Mutating a minibinder against a short-chain dehydrogenase

The binder covered a largely hydrophobic surface of a short-chain dehydrogenase from Actinomycetes, made up of an exposed β-strand, the helices on either side and a nearby loop. The 77-residue minibinder paired its own strand with the target's and laid its first helix alongside.

Target sequence: MEGFQRLFDVNVRAPFFLTAALLPGMAARGRGSVVNVSTSATTFAIGGGAAYAATKAALESLTRTWAVEFRGTGVRVNAIAPGATVTEGTQALAPDVVDEVGRTSPLGRTASAREIAEAIVFLASPRASYVHGELLFADGGRTIG

Starting binder sequence: LDRLAINMPPPLGDGPGARMQEEFQASIVKEVLEEIAEADLSPEEKREIMEDILDTLPFSPRVIRRLRRTRERVLAQ

Predicted structure:
Amino acid sequence: MEGFQRLFDVNVRAPFFLTAALLPGMAARGRGSVVNVSTSATTFAIGGGAAYAATKAALESLTRTWAVEFRGTGVRVNAIAPGATVTEGTQALAPDVVDEVGRTSPLGRTASAREIAEAIVFLASPRASYVHGELLFADGGRTIG
Amino acid sequence: LDRLAINMPPPLGDGPGARMQEEFQASIVKEVLEEIAEADLSPEEKREIMEDILDTLPFSPRVIRRLRRTRERVLAQ
């Protein structure tokens, strides 16, 4: 119970309150972008399956709800779900897990941290001006295959 | 590129996954800062966007200091 409450607090409550604190300033400017980053597939593989899935679903639902609530503000909100991504931390702590998740994805490889960052910046950029309330899977097709 | 808020859940609990999650997230943010530094924006716009990102991140003090040093390095370029 304590672990589930903490997972919920971290993945759902904290983003909700941080967005609420930032939204008035963005809305006053008439523009802004919120990107919610879901927990990575590698973190899911290491622990907390059911609790992780529930928290991910809640964040995705909040993204859609905020998209409706942001009507008329000029502020966009979207989410990204990263796949297996090679970073110094994942290579130090769980290199086999990261490689396995990447290898079994349809693209057959891991992502770099830069590839995930490029997706985040795209969602924040004018190139994504009509993308609102969306969950972008940057996971090499893993959720499909 | 508009003012950007990134919500990244802090590391969970007390296992190896928590440390890995924080380092994974910090690595992503580092690359976001570098990509913003390369964007076709004024230096003032780049700084404002980077400050918004770093002010909202729930990382440990050590990780936040590391990311702030990255910001200064990429803005100096």

All structures and mutation effects described here came from computer predictions, not measurements. Each design was compared with the working design, the best one so far, which at first was the starting binder. Binder residues are spelled out, while three-letter names such as Arg114 always belong to the target.

1. The first design changed serine 27 to arginine, valine 32 to serine and glutamate 38 to aspartate, all in the first helix. The original residues touched Thr87, lay against Ala117 and Ile120, and formed a salt bridge with Arg114, respectively. With these mutations, the working design was predicted to be much the better binder. The variant could not be placed reliably; a polar serine may have suited the hydrophobic patch poorly.

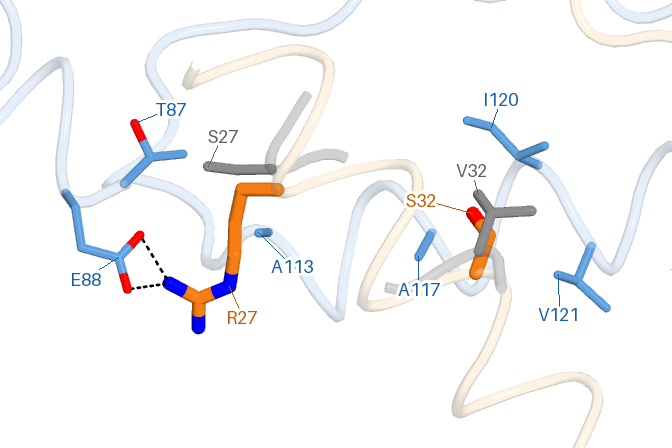
Serine 27 to arginine and valine 32 to serine near target Thr87, Ala117 and Ile120, with old side chains gray, new ones orange and target residues blue. Dashes in these pictures mark polar contacts in a single prediction; the text follows the consensus of the predictions, so the two can differ.

2. Next came leucine 1 to arginine, arginine 3 to valine, glutamine 21 to serine and glutamate 34 to alanine. Leucine 1 had touched Ala124 and Ser125, and arginine 3 Arg29 and the Ser33 backbone; the others only grazed the target. Versus the working design, modelled binding was far worse. Valine 3 reached Met26, but glutamate 31 lost its salt bridge to Arg114, a possible contributor.

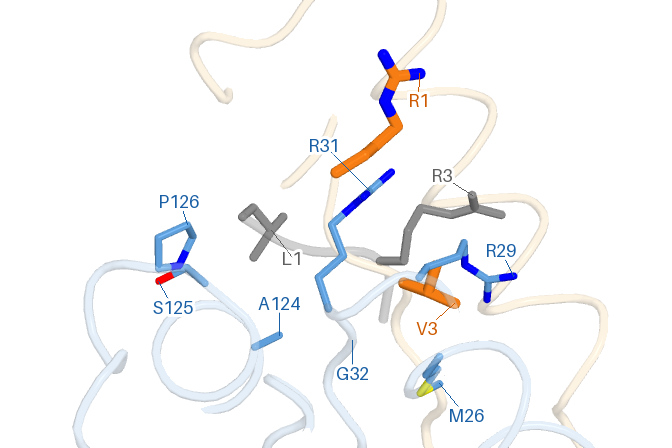
Arginine 3 to valine and leucine 1 to arginine near Met26, Arg29, Arg31 and Ala124.

3. This design combined methionine 20 to leucine, glutamine 21 to phenylalanine, phenylalanine 24 to glutamate and glutamate 34 to lysine. Methionine 20 had spanned Thr42, Ile46, Thr90 and Leu93, while phenylalanine 24 met Ser40, Pro82 and Thr85. Predicted affinity went down. Phenylalanine 21 found Phe44, but leucine 20 kept only Leu93, and glutamate 24 put a charge against Thr87 and Thr90. Poorer hydrophobic packing was a plausible cause.

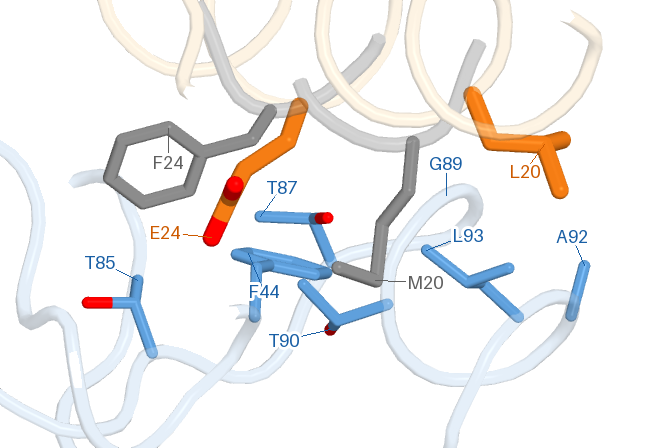
Phenylalanine 24 to glutamate and methionine 20 to leucine near Thr87, Thr90 and Leu93.

4. Glutamate 34 to lysine was then tried alone, at a helix position that only brushed Arg114. Computed affinity was neither raised nor lowered, and the working design stayed. The lysine made no lasting contact, suggesting that charge mattered little here.

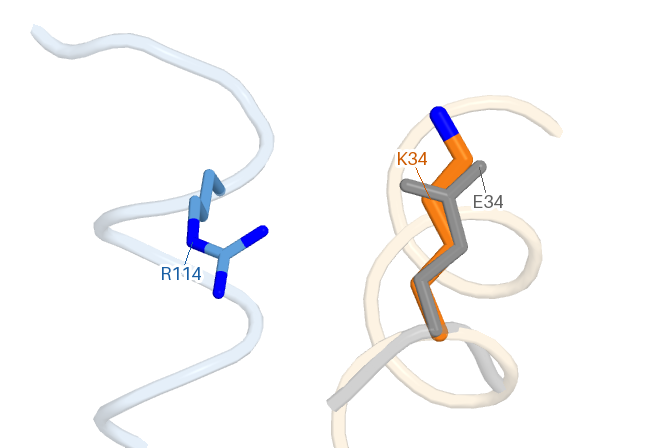
Glutamate 34 to lysine near Arg114.

5. Glutamate 31 to aspartate shortened a helix side chain that lay against Ala113 and Arg114 and formed a salt bridge with the latter. When it was introduced, predicted binding was greatly weakened. Aspartate kept both neighbours and hydrogen-bonded to the Arg114 backbone, but the salt bridge was gone. The same charge apparently needed glutamate's extra methylene to reach its partner.

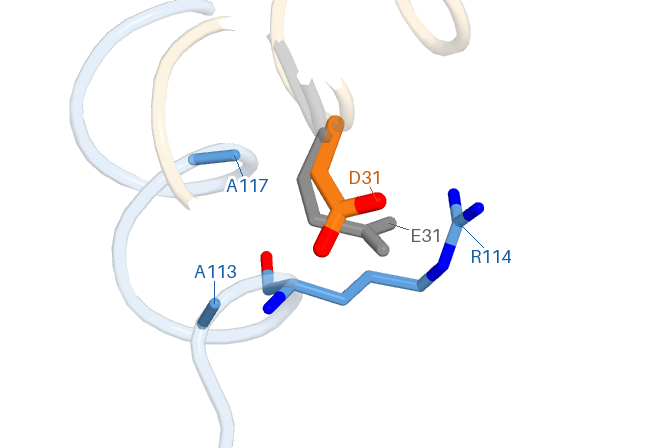
Glutamate 31 to aspartate near Ala113, Arg114 and Ala117.

6. The next mutations were leucine 1 to serine, proline 9 to leucine, glutamine 21 to methionine and phenylalanine 24 to isoleucine. Proline 9, in the loop after the strand, had touched Val10 and Asn11; the others had their starting contacts. The binder ended up binding better in the model, and this became the working design. Leucine 9 extended to Ser38, Thr39 and Thr55, methionine 21 met Ser40 and Thr43, and isoleucine 24 met Thr42, Thr85 and Thr90. Added nonpolar contact may have outweighed the packing lost at position 1, though no mutation could be credited alone.

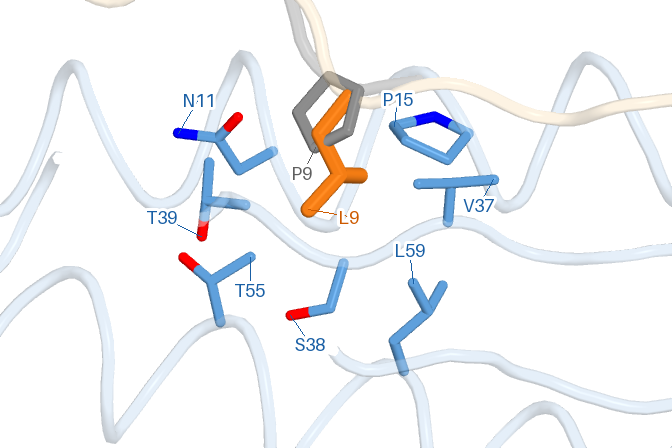
Proline 9 to leucine near Asn11, Ser38, Thr39 and Thr55.

7. This design changed leucine 4 to tyrosine, leucine 9 to isoleucine, leucine 12 to proline and isoleucine 28 to phenylalanine. Leucine 4 had touched Ser33 and Ala124, leucine 9 the Ser38 region, leucine 12 Leu7, and isoleucine 28 Ala113 and Ile116. The working design was predicted to remain by far the better binder. Proline 12 lost contact, yet isoleucine 9 gained a backbone bond to Val37 and phenylalanine 28 added Pro82 and Thr85, so the contacts left the drop largely unexplained.

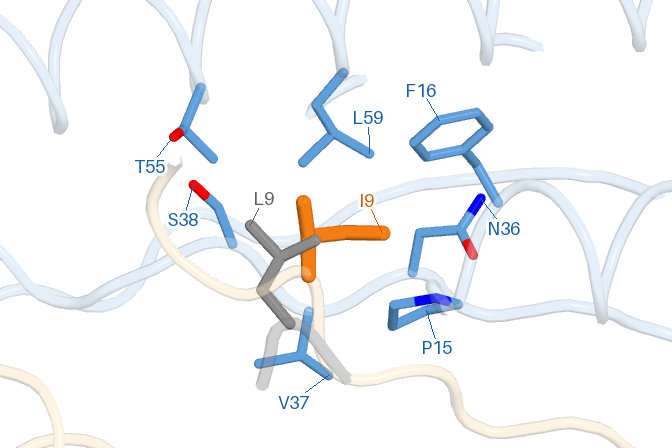
Leucine 9 to isoleucine near Pro15, Val37 and Ser38.

8. Serine 1, arginine 3 and alanine 5 were each mutated to tryptophan. The serine had skimmed Arg31, while the others made backbone hydrogen bonds to the target strand. Versus the working design, the variant was predicted to bind about equally well, and it was not kept. Tryptophan 1 reached Ala124 through Pro126, tryptophan 3 met Met26, and tryptophan 5 lay against Leu18, Leu22 and Val34 and hydrogen-bonded to Thr19. There seemed to be room for bulk, without a net benefit.

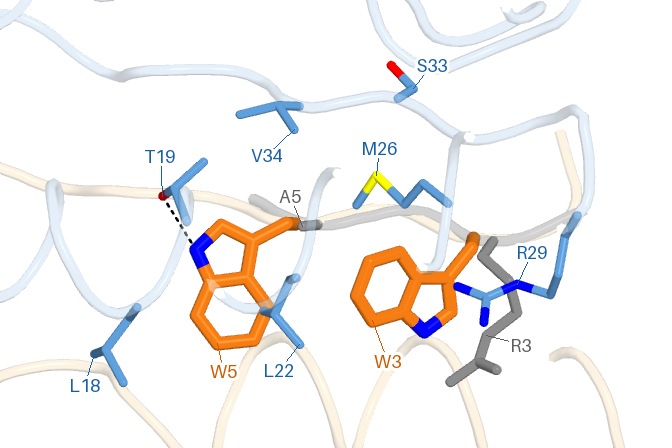
Alanine 5 and arginine 3 to tryptophan near Leu18, Thr19, Leu22, Met26 and Val34.

9. Leucine 4 to asparagine and proline 16 to tyrosine accompanied isoleucines 24 and 28 to valine. Proline 16 had grazed Leu93, while the others rested on Ser33 and Ala124, the threonine cluster around Thr85, and Ala113 and Ile116, respectively. Computed affinity fell sharply, and no dependable complex emerged. Removing nonpolar bulk at several sites together may have loosened the fit.

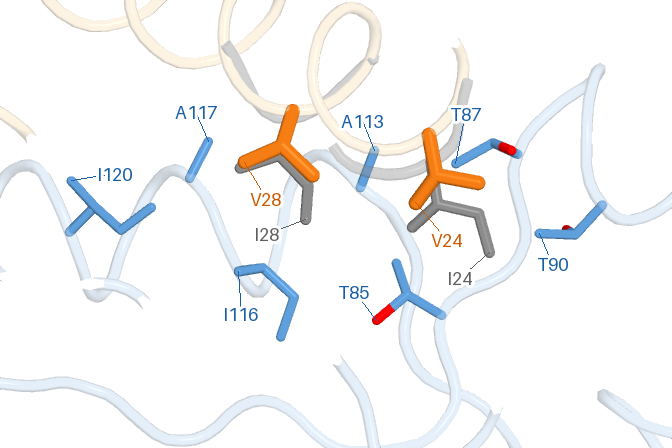
Isoleucines 28 and 24 to valine near Thr85, Thr90, Ala113 and Ile116.

10. Then came leucine 4 to alanine, glycine 17 to phenylalanine and glutamate 23 to asparagine. The leucine had lain against Ser33 and Ala124, the glycine just reached Ile46, and the glutamate had no regular partner. Expected affinity was lowered. Phenylalanine 17 gained Thr43, Ile46, Gly48 and Tyr52, and asparagine 23 met Gly89, but alanine 4 hardly reached its neighbours. The new peripheral contacts perhaps could not replace packing along the strand.

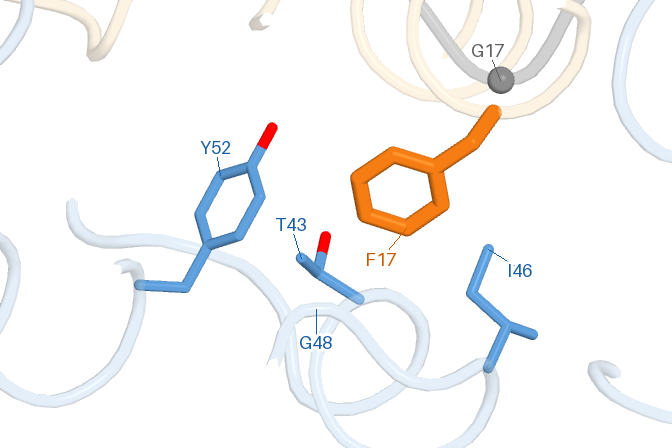
Glycine 17 to phenylalanine near Thr43, Ile46, Gly48 and Tyr52.

11. This design carried asparagine 7 to serine, valine 32 to proline and glutamate 38 to methionine. The asparagine had hydrogen-bonded to Thr19 and Asn36, the valine covered Ala117, Ile120 and Val121, and the glutamate paired with Arg114. When these were introduced, predicted binding was severely weakened, leaving no trustworthy structure. Proline probably disrupted the helix, and serine may have been too short for asparagine's bonds.

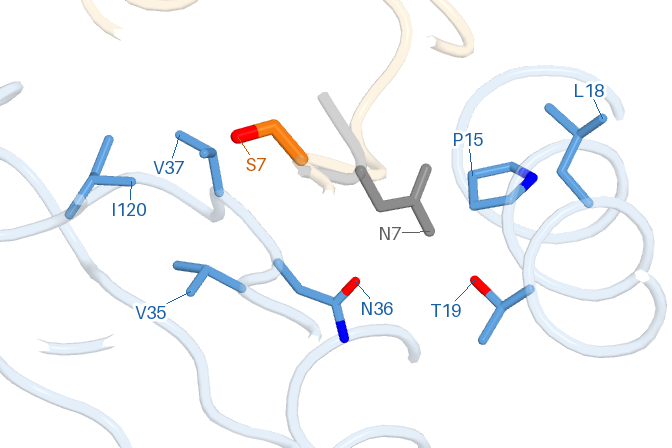
Asparagine 7 to serine near Pro15, Thr19 and Asn36.

12. Alanine 5 to isoleucine was combined with leucine 9 back to proline and glutamate 34 to lysine. Alanine 5 had offered only backbone bonds to Ser33 and Val35, leucine 9 touched Asn11, Ser38, Thr39 and Thr55, and glutamate 34 was free. The binder ended up with better predicted binding and became the working design. Isoleucine 5 kept the backbone bonds and nestled among Thr19, Leu22, Met26 and Val34, while proline 9 met Asn11, Lys56 and Leu59. A β-branched side chain suits a strand and may have fitted this patch better than tryptophan. Lysine 34 had been neutral alone, but the other two effects could not be separated.

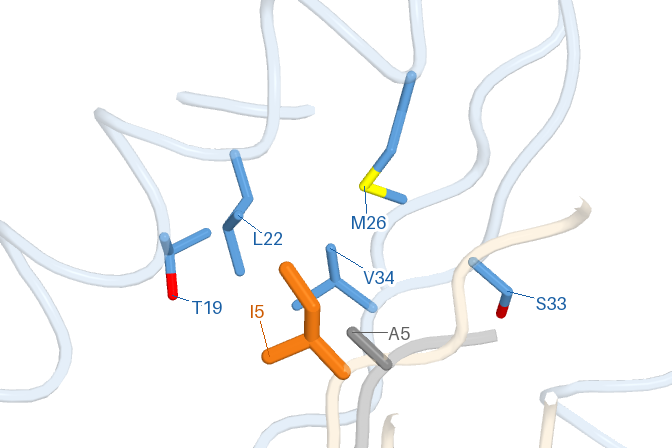
Alanine 5 to isoleucine near Thr19, Leu22, Met26 and Val34.

13. The next design changed aspartate 2 to glutamate, asparagine 7 to isoleucine, isoleucine 24 to phenylalanine and glutamate 38 to aspartate. These had supplied, in order, a salt bridge to Arg31, hydrogen bonds to Thr19 and Asn36, packing against Thr85 and Thr90, and no stable contact. The working design remained the better predicted binder. Isoleucine 7 preserved strand pairing but could not make side-chain hydrogen bonds, glutamate 2 lost the salt bridge, and phenylalanine 24 lost Thr90. Any of these could have contributed.

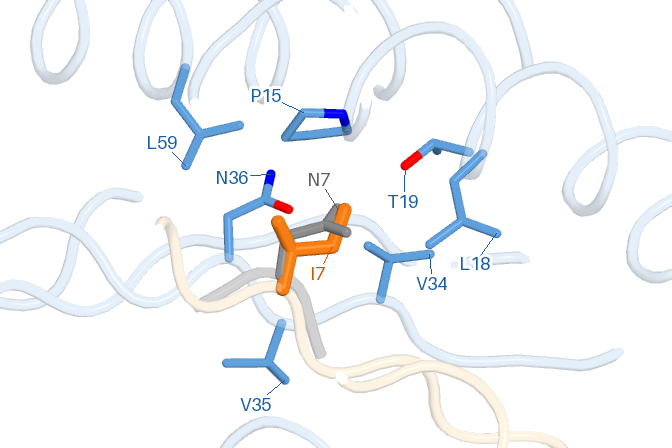
Asparagine 7 to isoleucine near Thr19, Val34 and Asn36.

14. Leucine 4 to valine came with serine 27 to alanine, isoleucine 28 to lysine and valine 32 to isoleucine. Leucine 4 had touched Ser33 and Ala124, serine 27 Thr87, and the last two the helix from Ala113 to Val121. Versus the working design, modelled binding was much worse, and the binder's placement was uncertain. Burying a charged lysine against that nonpolar face was one likely cost.

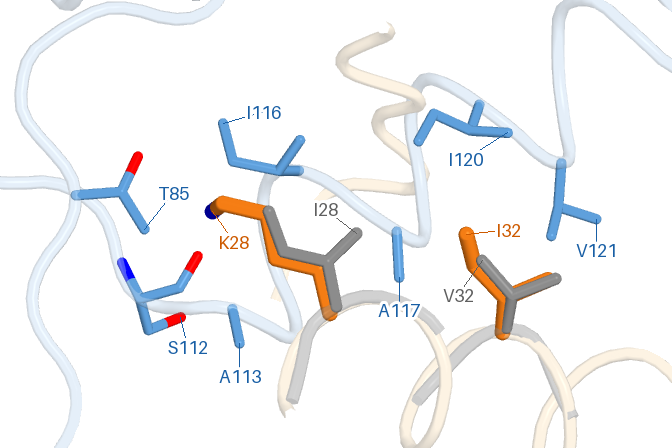
Valine 32 to isoleucine and isoleucine 28 to lysine, overlaid on the earlier design's pose near Ala113, Ile116, Ala117 and Ile120.

15. This design made isoleucine 6 to tyrosine, asparagine 7 to leucine and leucine 12 to glycine. Isoleucine 6 had lightly touched Val35, Val37 and Ile120, asparagine 7 bonded to Thr19, Asn36 and the strand backbone, and leucine 12 met Arg6 and Leu7. Predicted affinity went down steeply. The binder shifted, leucine 7 made none of the former hydrogen bonds, and arginine 3 lost its backbone bond to Ser33, suggesting that the strand pairing had loosened.

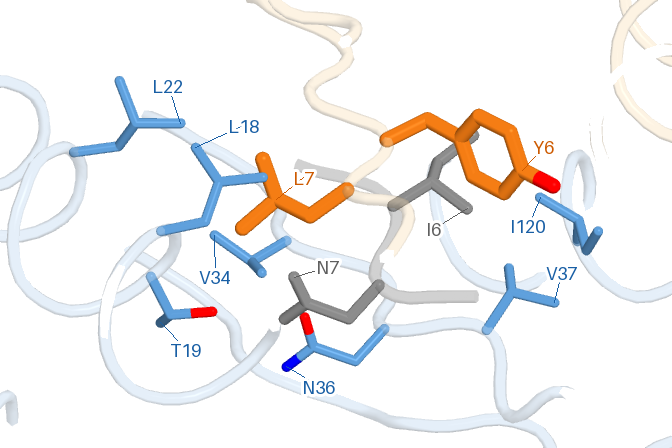
Asparagine 7 to leucine and isoleucine 6 to tyrosine near Thr19, Asn36, Val37 and Ile120.

16. Asparagine 7 to histidine, proline 10 to tyrosine and valine 32 to tryptophan followed. Asparagine 7 had held Thr19 and Asn36, proline 10 made a backbone bond with Asn11, and valine 32 covered Ala117, Ile120 and Val121. Computed affinity was greatly lowered, with no credible binding mode. The rings at positions 7 and 32 may have been too large for their sites.

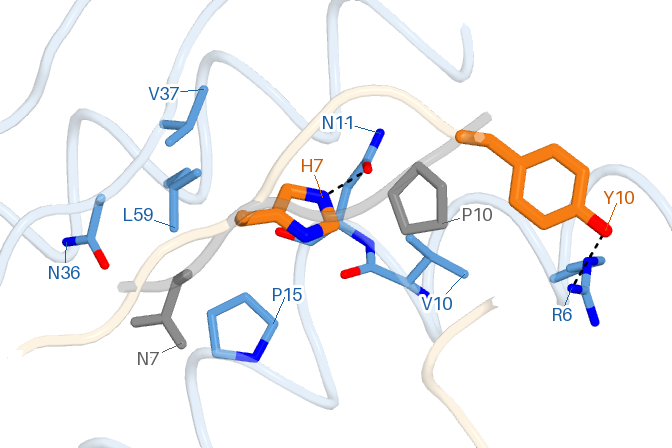
Asparagine 7 to histidine and proline 10 to tyrosine near Val10, Asn11, Pro15 and Asn36.

17. This design changed proline 9 to serine, proline 10 to valine, glutamate 23 to phenylalanine and isoleucine 28 to glutamate. The prolines had contacted Asn11, Lys56 and Leu59, glutamate 23 grazed Thr90, and isoleucine 28 lay on Ala113, Ile116 and Ala117. When these were introduced, expected binding was drastically weakened, and the complex could not be modelled convincingly. A floppier loop and a buried charge were both possible causes.

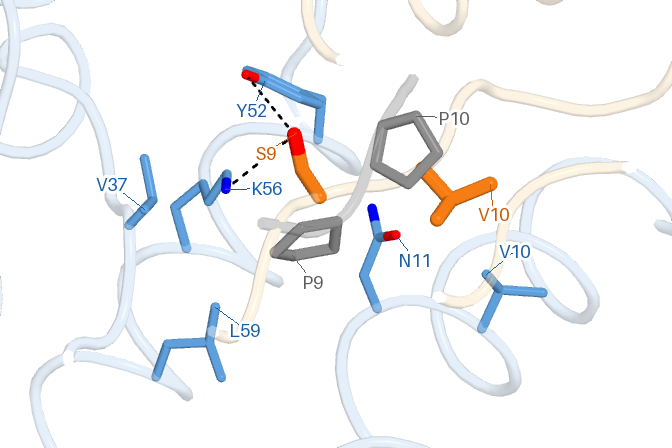
Proline 9 to serine and proline 10 to valine near Asn11, Lys56 and Leu59.

18. Glutamate 35 to arginine reversed a charge in the first helix. The glutamate had formed a salt bridge with Arg114 and touched Val121, but sat close to the like-charged Glu118. The binder ended up binding better in the model, and the mutation was kept. Arginine formed a salt bridge with Glu118 and lay against Val121 and Arg114, now a like charge itself. The exchange probably paid because glutamates 31 and 38 could still pair with Arg114.

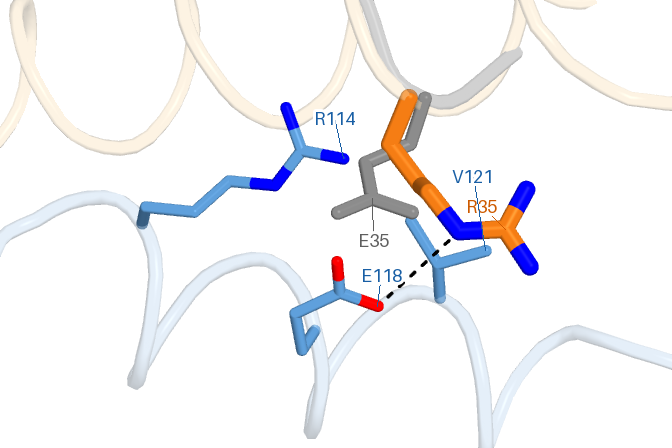
Glutamate 35 to arginine near Arg114, Glu118 and Val121.

Design 18 was the best overall, with a confidently modelled interface and far better predicted binding than the start. It carried leucine 1 to serine, alanine 5 to isoleucine, glutamine 21 to methionine, phenylalanine 24 to isoleucine, glutamate 34 to lysine and glutamate 35 to arginine.

Final binder sequence: SDRLIINMPPPLGDGPGARMMEEIQASIVKEVLKRIAEADLSPEEKREIMEDILDTLPFSPRVIRRLRRTRERVLAQ

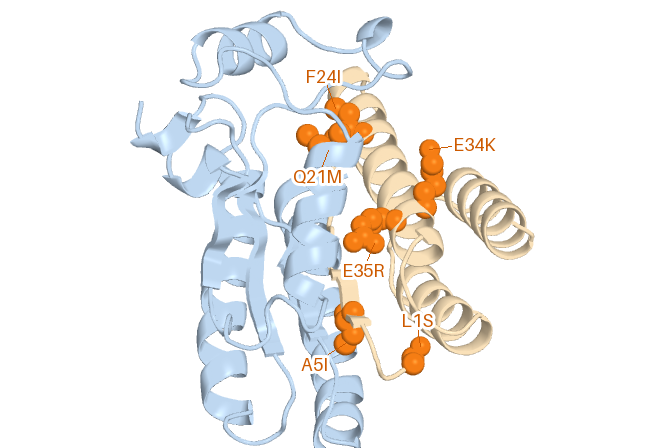
The final complex, with the target pale blue, the binder pale orange and side chains that differ from the start as orange spheres.

The predictions favored a binder strand paired with Ser33 through Val37, with leucine 4 against Ala124, isoleucine 5 against Leu22, Met26 and Val34, and asparagine 7 hydrogen-bonded to Thr19 and Asn36. On the helix, they favored methionine 20 and isoleucine 24 against the loop around Thr90, and medium-sized aliphatic residues, isoleucine 28 and valine 32, against the face from Ala113 to Val121. These preferences came from combined mutations and remain tentative. Single mutations gave the firmest evidence: position 31 needed glutamate's reach to Arg114, position 35 preferred arginine opposite Glu118, and position 34 accepted either charge. The predictions argued against shortening glutamate 31, replacing asparagine 7, trimming leucine 4, or putting charged, polar, bulky or helix-breaking residues at positions 28 and 32.